# Minibinder substitutions against an Acinetobacter DUF4142 domain-containing protein

Target sequence: MIHRFLFSTLVILSCTAIAPTYAASQQHAVQTLTETSKASASHQADFNLFIRLMEQVDMHKMTMMTEEDEQNARVEQKAQVGEVIKNLQALSHSLDQANFMTAEGKKVKAAFVAYNDDSIYLLKNQEQWENDEKQKEKLIENSTQLNQNLIEALQNLKMLAGQ

Starting binder sequence: MLATLMAIGTLIQVFEALAEAGDNPKFEKALKEFEEARDKNIKADPEAGKEYKEIMKVDYALAQ

The two are predicted to dock like this:
């Protein structure tokens, strides 16, 4: 787990200065954690809300392929793509209905909705972009940034929730 | 198939973060199911799988 976080941190070198600043406050953070245990209750509530939302994600609906369909992948790829889109849309709808209380929780919500919208766009338009190398490179670079934004926001909320 | 793999890959990372937060068997099961789905998609479209692995390499290559 720690090694995977290091990989993600290195991809965002421009954010390294921000991360060391937060780490350098460790002495003050010990006293702040004591006083913000009550304030951290709202971060705990936001993180627990996110957990409840993610517990509702149904993996079978999102990636349903039978063993027979794996051998006939061309036909089922269209059906699978449709199901992935529907489930990402449902997840965005659930996120939109959820009331996050903290700025950090709202940032996770916004980052996840942005990731979902990007994923839906890529899935719907794959035939248009997959053979255009310049557009593909740009879209993949953007998707990588959105992925990083989501993971960083989630880790920040997780940290503030005491996890 | 590449778009599908990228979506699965991000969800794997999200569930990895959630599994660390607590010893929650439901998230560990979900993570395993997403990893199996990733592997099935790579098997069904090995060329997309190769591209996906190169994208993941760039994301994680900076550990050195």
């Amino acid at each position: 787990m720690i090694h995977r976080f290091l990989f993600s941190t290195l991809v965002i070198l421009s954010c390294t200065a921000i991360a060391p600043t937060y780490a350098a406050s460790q002495q003050h953070a010990v006293q702040t954690l004591t006083e913000t245990s009550k304030a951290s209750a709202s971060h705990q509530a936001d993180f627990n809300l996110f957990i409840r939302l993610m517990e509702q994600v149904d993996m079978h609906k999102m990636t349903m392929m039978t063993e027979e369909d794996e051998q006939n992948a061309r036909v089922e790829q269209k059906a699978q793509v449709g199901e992935v889109i529907k489930n990402l849309q449902a997840l965005s709808h659930s996120l939109d209905q959820a009331n996050f209380m903290t700025a950090e929780g709202k940032k996770v919500k916004a980052a996840f909705v942005a990731y979902n919208d990007d994923s839906i766009y890529l899935l719907k338009n794959q035939e248009q972009w997959e053979n255009d190398e310049k557009q593909k490179e740009k879209l993949i670079e953007n998707s990588t940034q959105l992925n990083q934004n989501l993971i960083e926001a989630l880790q920040n909320l997780k940290m503030l929730a005491g996890q | 198939m590449l778009a599908t793999l990228m979506a699965i890959g991000t969800l794997i990372q999200v569930f990895e973060a959630l599994a660390e937060a607590g010893d929650n068997p439901k998230f560990e099961k979900a993570l395993k199911e997403f990893e199996e789905a990733r592997d099935k998609n790579i098997k069904a479209d090995p060329e997309a799988g190769k591209e996906y692995k190169e994208i993941m390499k760039v994301d994680y290559a900076l550990a050195q």

All structures and effects described here were computed, and none was measured in an experiment.

## The start of helix 2

The first mutant carried Phe27Ile, in binder helix 2, where the phenylalanine had rested against target Ile51, Met54 and Glu55. When this substitution was introduced, predicted binding improved greatly. Ile27 kept target Met54 and Glu55 but let go of Ile51, while binder Val14 gained target Phe112 and binder Leu11 lost target Met62. The smaller side chain may have let the helices settle better against the target. This mutant became the parent, the design on which further substitutions were made.

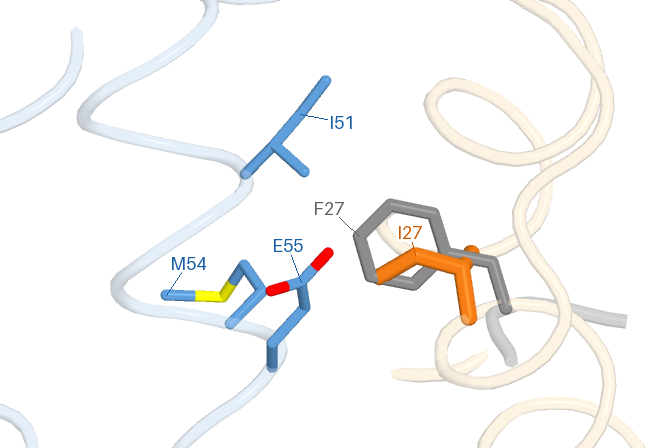
Phe27Ile beside target Ile51, Met54 and Glu55, with the old side chain in gray, the new one in orange and target residues in blue. Only one of the repeated predictions is pictured each time, with dashes for its possible hydrogen bonds; the text goes by what most predictions agree on, which may be fewer bonds.

Ile27Pro replaced the isoleucine lying on target Met54 and Glu55. Given this substitution, the model expected much weaker binding. Pro27 held no lasting contact with the target, although binder Lys40 reached target Met65. Proline lacks a backbone amide hydrogen, so it probably disturbed helix 2 as well as giving up the packing. Ile27 stayed.

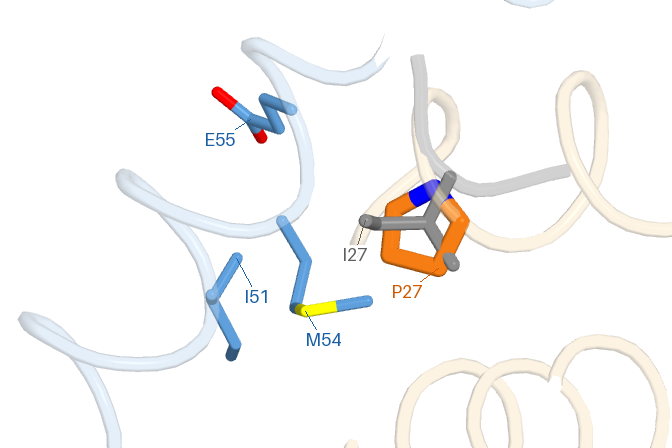
Ile27Pro beside target Ile51, Met54 and Glu55.

## Packing along helices 1 and 3

Leu2Ile altered the helix 1 residue that leaned on target Trp129. With this change, the binder was predicted to bind about as well as the parent. Ile2 met the same tryptophan, which apparently accepted either aliphatic shape. Leu2 was kept.

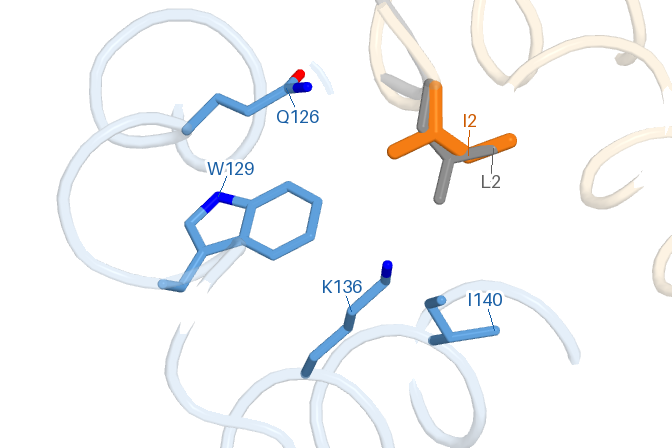
Leu2Ile among target Gln126, Trp129, Lys136 and Ile140.

Phe15Tyr added a hydroxyl to a helix 1 ring that touched target Met54. When it was introduced, computed binding stayed about the same. Tyr15 kept the packing and hydrogen-bonded to the Met54 backbone, and binder Ile27 reached target Ile51. The bond may only have repaid the cost of taking the hydroxyl out of water, and the parent was retained.

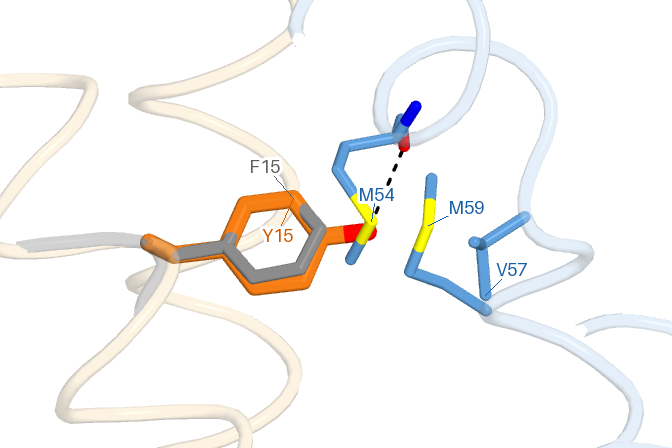
Phe15Tyr near target Met54, Val57 and Met59.

Ile55Ala shortened a helix 3 side chain that sat against target Ile140. Given the shorter residue, the model expected essentially unaltered binding. Ala55 only grazed target Ile140 and Thr144, but binder Leu2 now contacted Ile140, perhaps making up the loss. Ile55 remained.

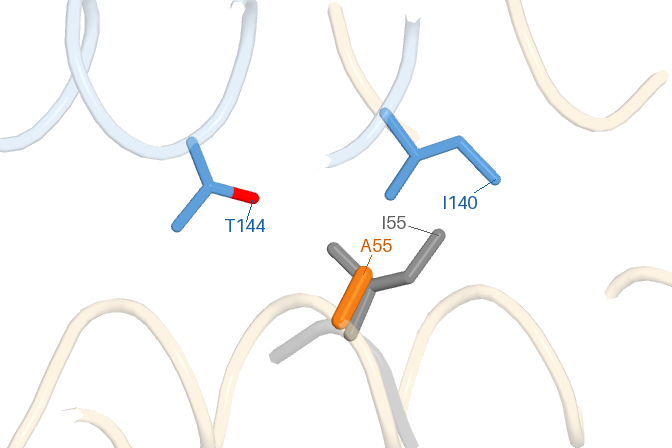
Ile55Ala opposite target Ile140 and Thr144.

Gln13Leu removed the amide from a helix 1 residue lying against target Ile151. In this case, the binder ended up with weaker predicted binding. Leu13 still touched Ile151, while binder Val14 lost target Leu154 and binder Asp59 gained a hydrogen bond to target Asn147. The branched leucine may have shifted the neighbouring hydrophobic packing, and it was not kept.

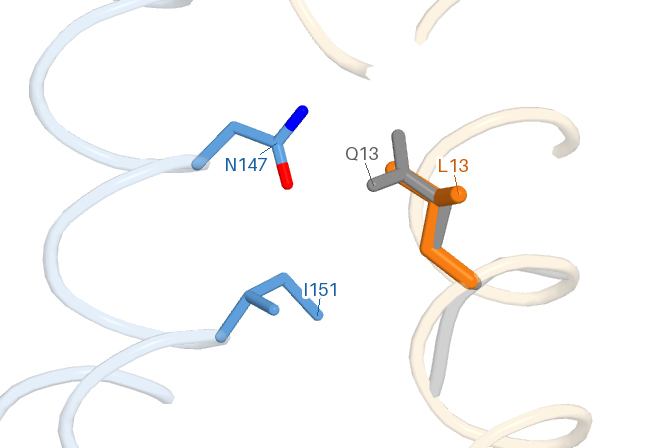
Gln13Leu beside target Asn147 and Ile151.

## The end of helix 3 and the loop before the helix

Ala63Lys put a positive charge at the end of helix 3, where alanine had just brushed target Ile151. When lysine was introduced, modelled binding hardly changed. Lys63 found no stable partner, and binder Leu62 lost target Gln148. The lysine probably faced solvent, and the parent stood.

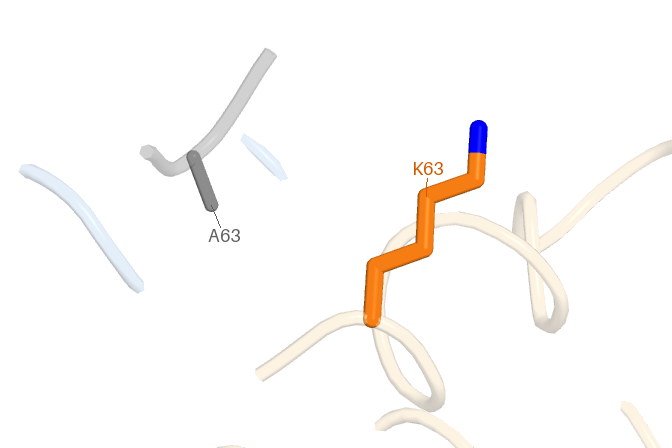
Ala63Lys, with the parent laid onto the mutant's pose and no target residue near enough to draw.

Asp45Pro fell in the loop between helices 2 and 3, at a residue with no persistent target contact. Given this substitution, the model expected sharply diminished binding. Pro45 did not engage the target either, so contacts did not explain the result. Proline may have restricted a turn needed to position the helices. Asp45 stayed.

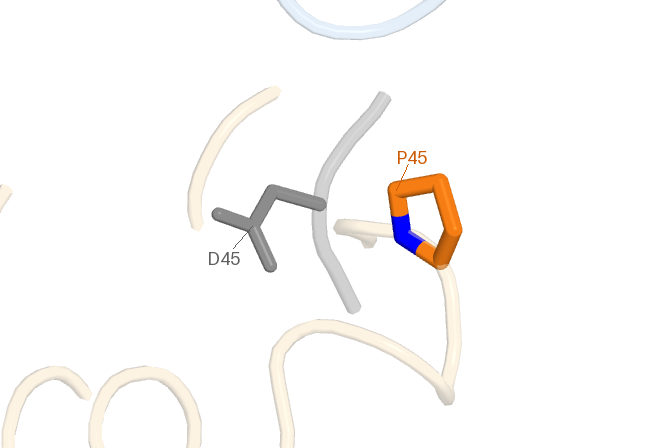
Asp45Pro, with the parent superimposed on the mutant's pose and no target residue within drawing range.

## Polar and charged positions across the helices

Thr10Leu replaced a helix 1 threonine that nestled against target Tyr115 and Asn147 and hydrogen-bonded to the latter. As for this mutant, its predicted binding was far worse than the parent's. Leu10 touched both residues but could not form the bond. Binder Leu11 gained packing and a backbone hydrogen bond with target Tyr115, and binder Ala21 reached target Lys158. However, binder Gln13 and Val14 lost target Ile151 and Leu154, respectively, and binder Ala17 lost its backbone bond to target Lys158. A larger, nonpolar residue at this polar spot probably displaced helix 1. Thr10 was retained.

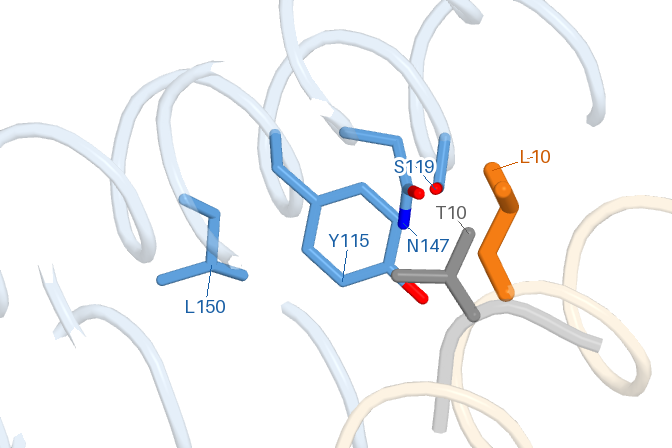
Thr10Leu among target Tyr115, Ser119, Asn147 and Leu150.

Glu51Gln neutralized a helix 3 residue that formed a salt bridge with target Lys136. When the amide was introduced, predicted binding held about level. Gln51 hydrogen-bonded to the same lysine, suggesting that a neutral polar partner sufficed. The parent kept Glu51.

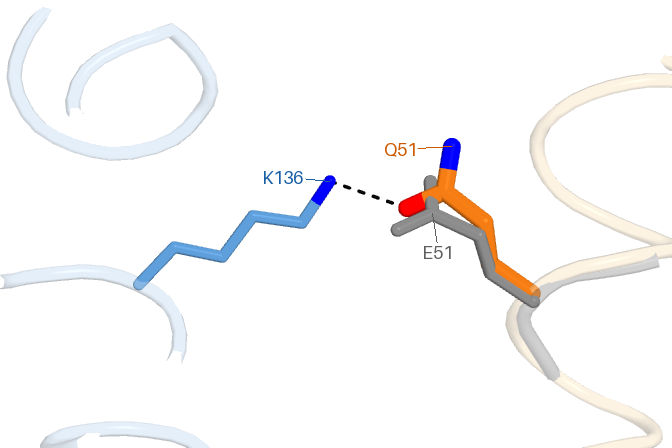
Glu51Gln facing target Lys136.

Lys43Glu reversed the charge of a helix 2 residue that had no regular partner on the target. Given this reversal, the model expected much the same binding. Glu43 lay near the like-charged target Glu70, but water may have screened the repulsion. The substitution was not carried forward.

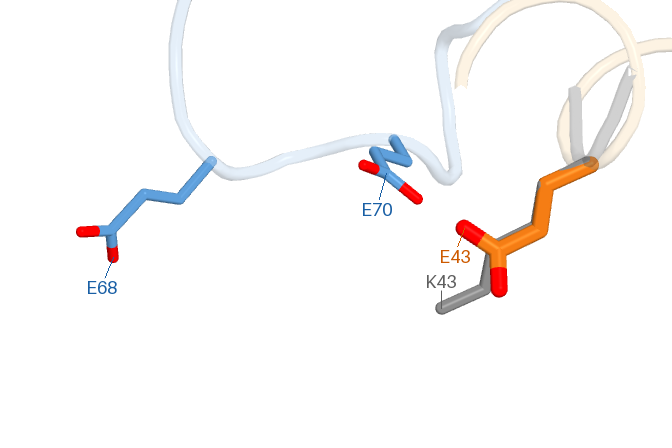
Lys43Glu near target Glu68 and Glu70.

## The C-terminal half of helix 3

Asp59Ser trimmed the helix 3 residue that rested on target Asn147. With serine there, the binder was predicted to bind about as well as before. Ser59 only skimmed target Thr144 and Asn147, which suggested that the aspartate's charge and packing had added little. The parent was unchanged.

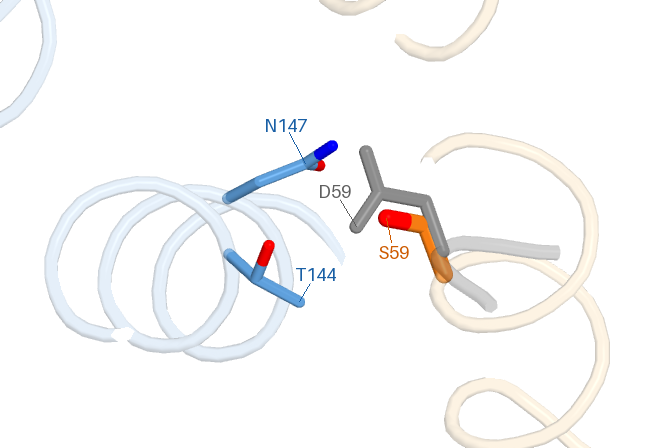
Asp59Ser opposite target Thr144 and Asn147.

Asp59Thr exchanged the same aspartate, beside target Asn147, for a branched, hydroxyl-bearing residue. When it was introduced, computed binding again stayed about the same. Thr59 made only glancing contact with target Thr144 and Asn147, while binder Ile27 and Ala44 picked up target Ile51 and Met65, respectively. Like serine, threonine seemed too short to engage this surface, and it was not adopted.

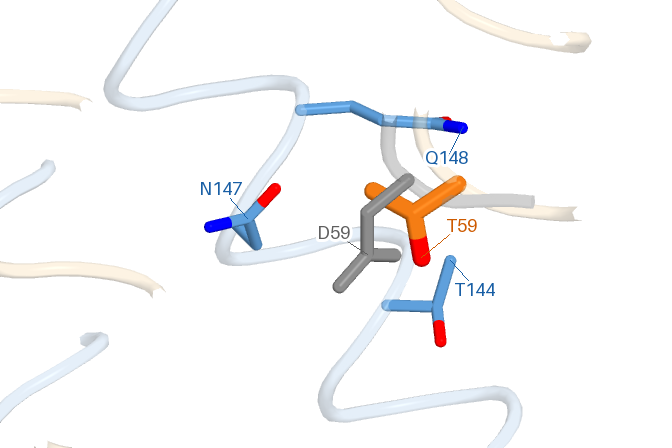
Asp59Thr opposite target Thr144, Asn147 and Gln148.

Ala63Ile enlarged the alanine at the fringe of target Ile151. Given the added bulk, the model expected no real change in binding. Ile63 made no sustained contact, though binder Leu11 regained target Met62. As with lysine, the side chain probably lay outside the useful interface. Ala63 stayed.

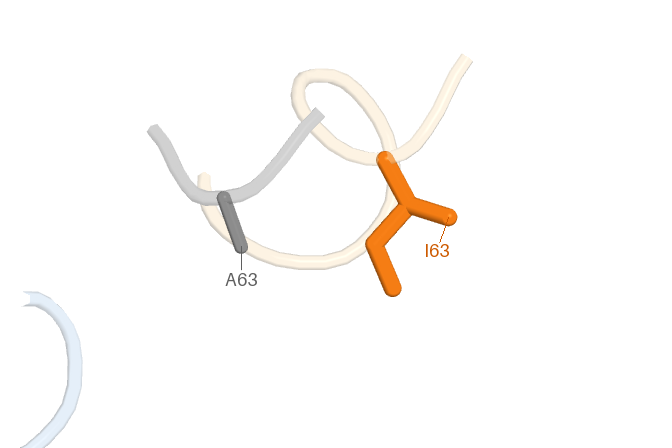
Ala63Ile, with the parent overlaid on the mutant's pose and no target residue close enough to show.

## Helices 1 and 3 around target Tyr115

Ala7Trp placed a large ring in helix 1, where alanine had lightly touched target Tyr115 and Ser119. As for this mutant, it ended up close to the parent in predicted binding. Trp7 reached target Val84 and Leu88. Binder Ile27 and Phe34 gained target Ile51 and Val57, respectively, while binder Val14 lost target Phe112. There appeared to be room for the ring, but the gains and the loss may have cancelled. Ala7 was kept.

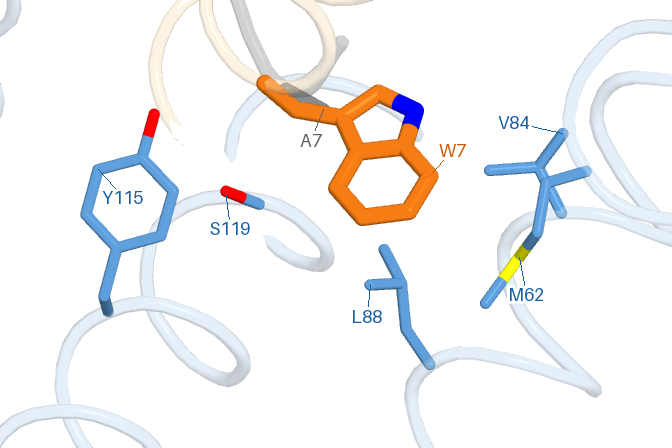
Ala7Trp among target Met62, Val84, Leu88, Tyr115 and Ser119.

Asp59Arg swapped the short acid lying against target Asn147 for a long, basic side chain. When arginine was introduced, predicted binding improved. Arg59 hydrogen-bonded to target Ser143 and Thr144 and packed against Thr144 and Asn147. Since serine and threonine had made little difference, the gain probably came from arginine's reach and hydrogen-bond donors rather than from removing the negative charge. This mutant became the parent.

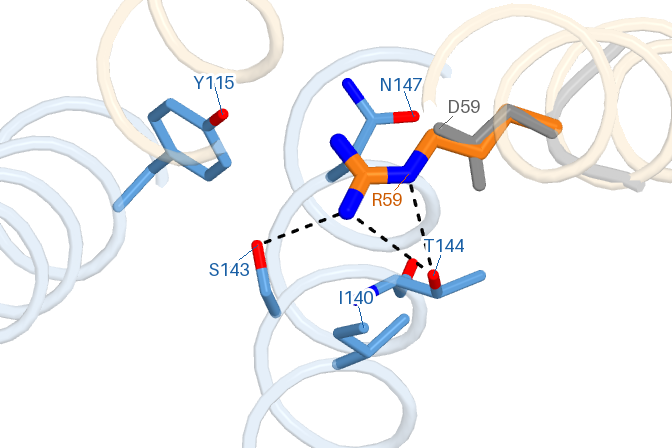
Asp59Arg among target Tyr115, Ile140, Ser143, Thr144 and Asn147.

## The surface of helix 2

Glu28Lys reversed a charge next to binder Ile27, at a position with no consistent target contact. Given this substitution, the model expected binding similar to the new parent's. Lys28 also stayed clear of the target, presumably in solvent, while binder Met1 gained a contact with target Gln77. Glu28 was retained.

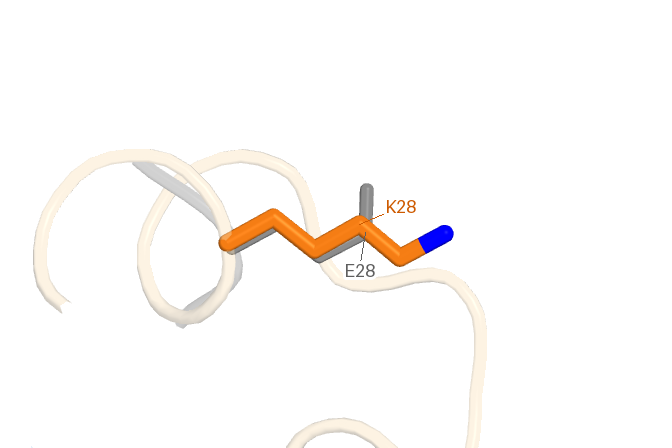
Glu28Lys, with no target residue near enough to draw.

## The interface as a whole

The best design combined Phe27Ile and Asp59Arg and was predicted to bind far better than the starting binder.

Its sequence: MLATLMAIGTLIQVFEALAEAGDNPKIEKALKEFEEARDKNIKADPEAGKEYKEIMKVRYALAQ

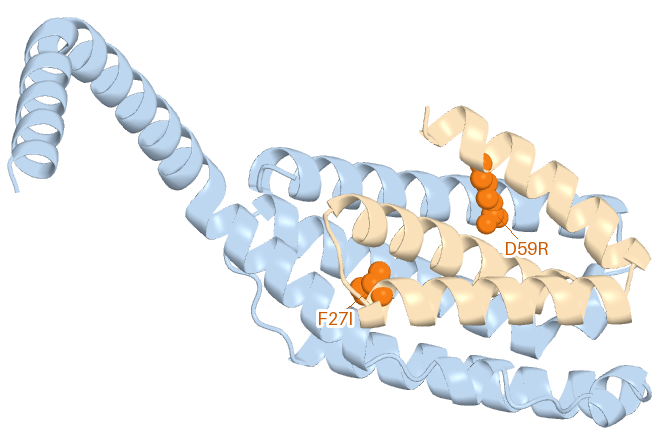
The whole complex, with the target in pale blue, the binder in pale orange and the Phe27Ile and Asp59Arg side chains as orange spheres.

The predictions favored a hydrophobic face on helix 1, with binder Leu11, Val14, Phe15 and Leu18 covering target Phe47, Phe50, Met54, Phe112, Leu150 and Leu154, although of those four only Phe15 was varied. Beside it, on target Met54 and Glu55, binder position 27 did better with a compact aliphatic isoleucine than with phenylalanine.

At the polar patch formed by target Tyr115, Ser143, Thr144 and Asn147, the predictions favored hydrogen-bonding binder side chains of suitable length: a small Thr10, an amide at Gln13 and a long Arg59. Binder positions 2, 7, 15, 28, 43, 51, 55 and 63 tolerated the substitutions tried without benefiting, even where contacts were added. The changes predicted to weaken binding, and so the ones to avoid, were leucine at binder position 10 or 13 and proline at position 27 or 45.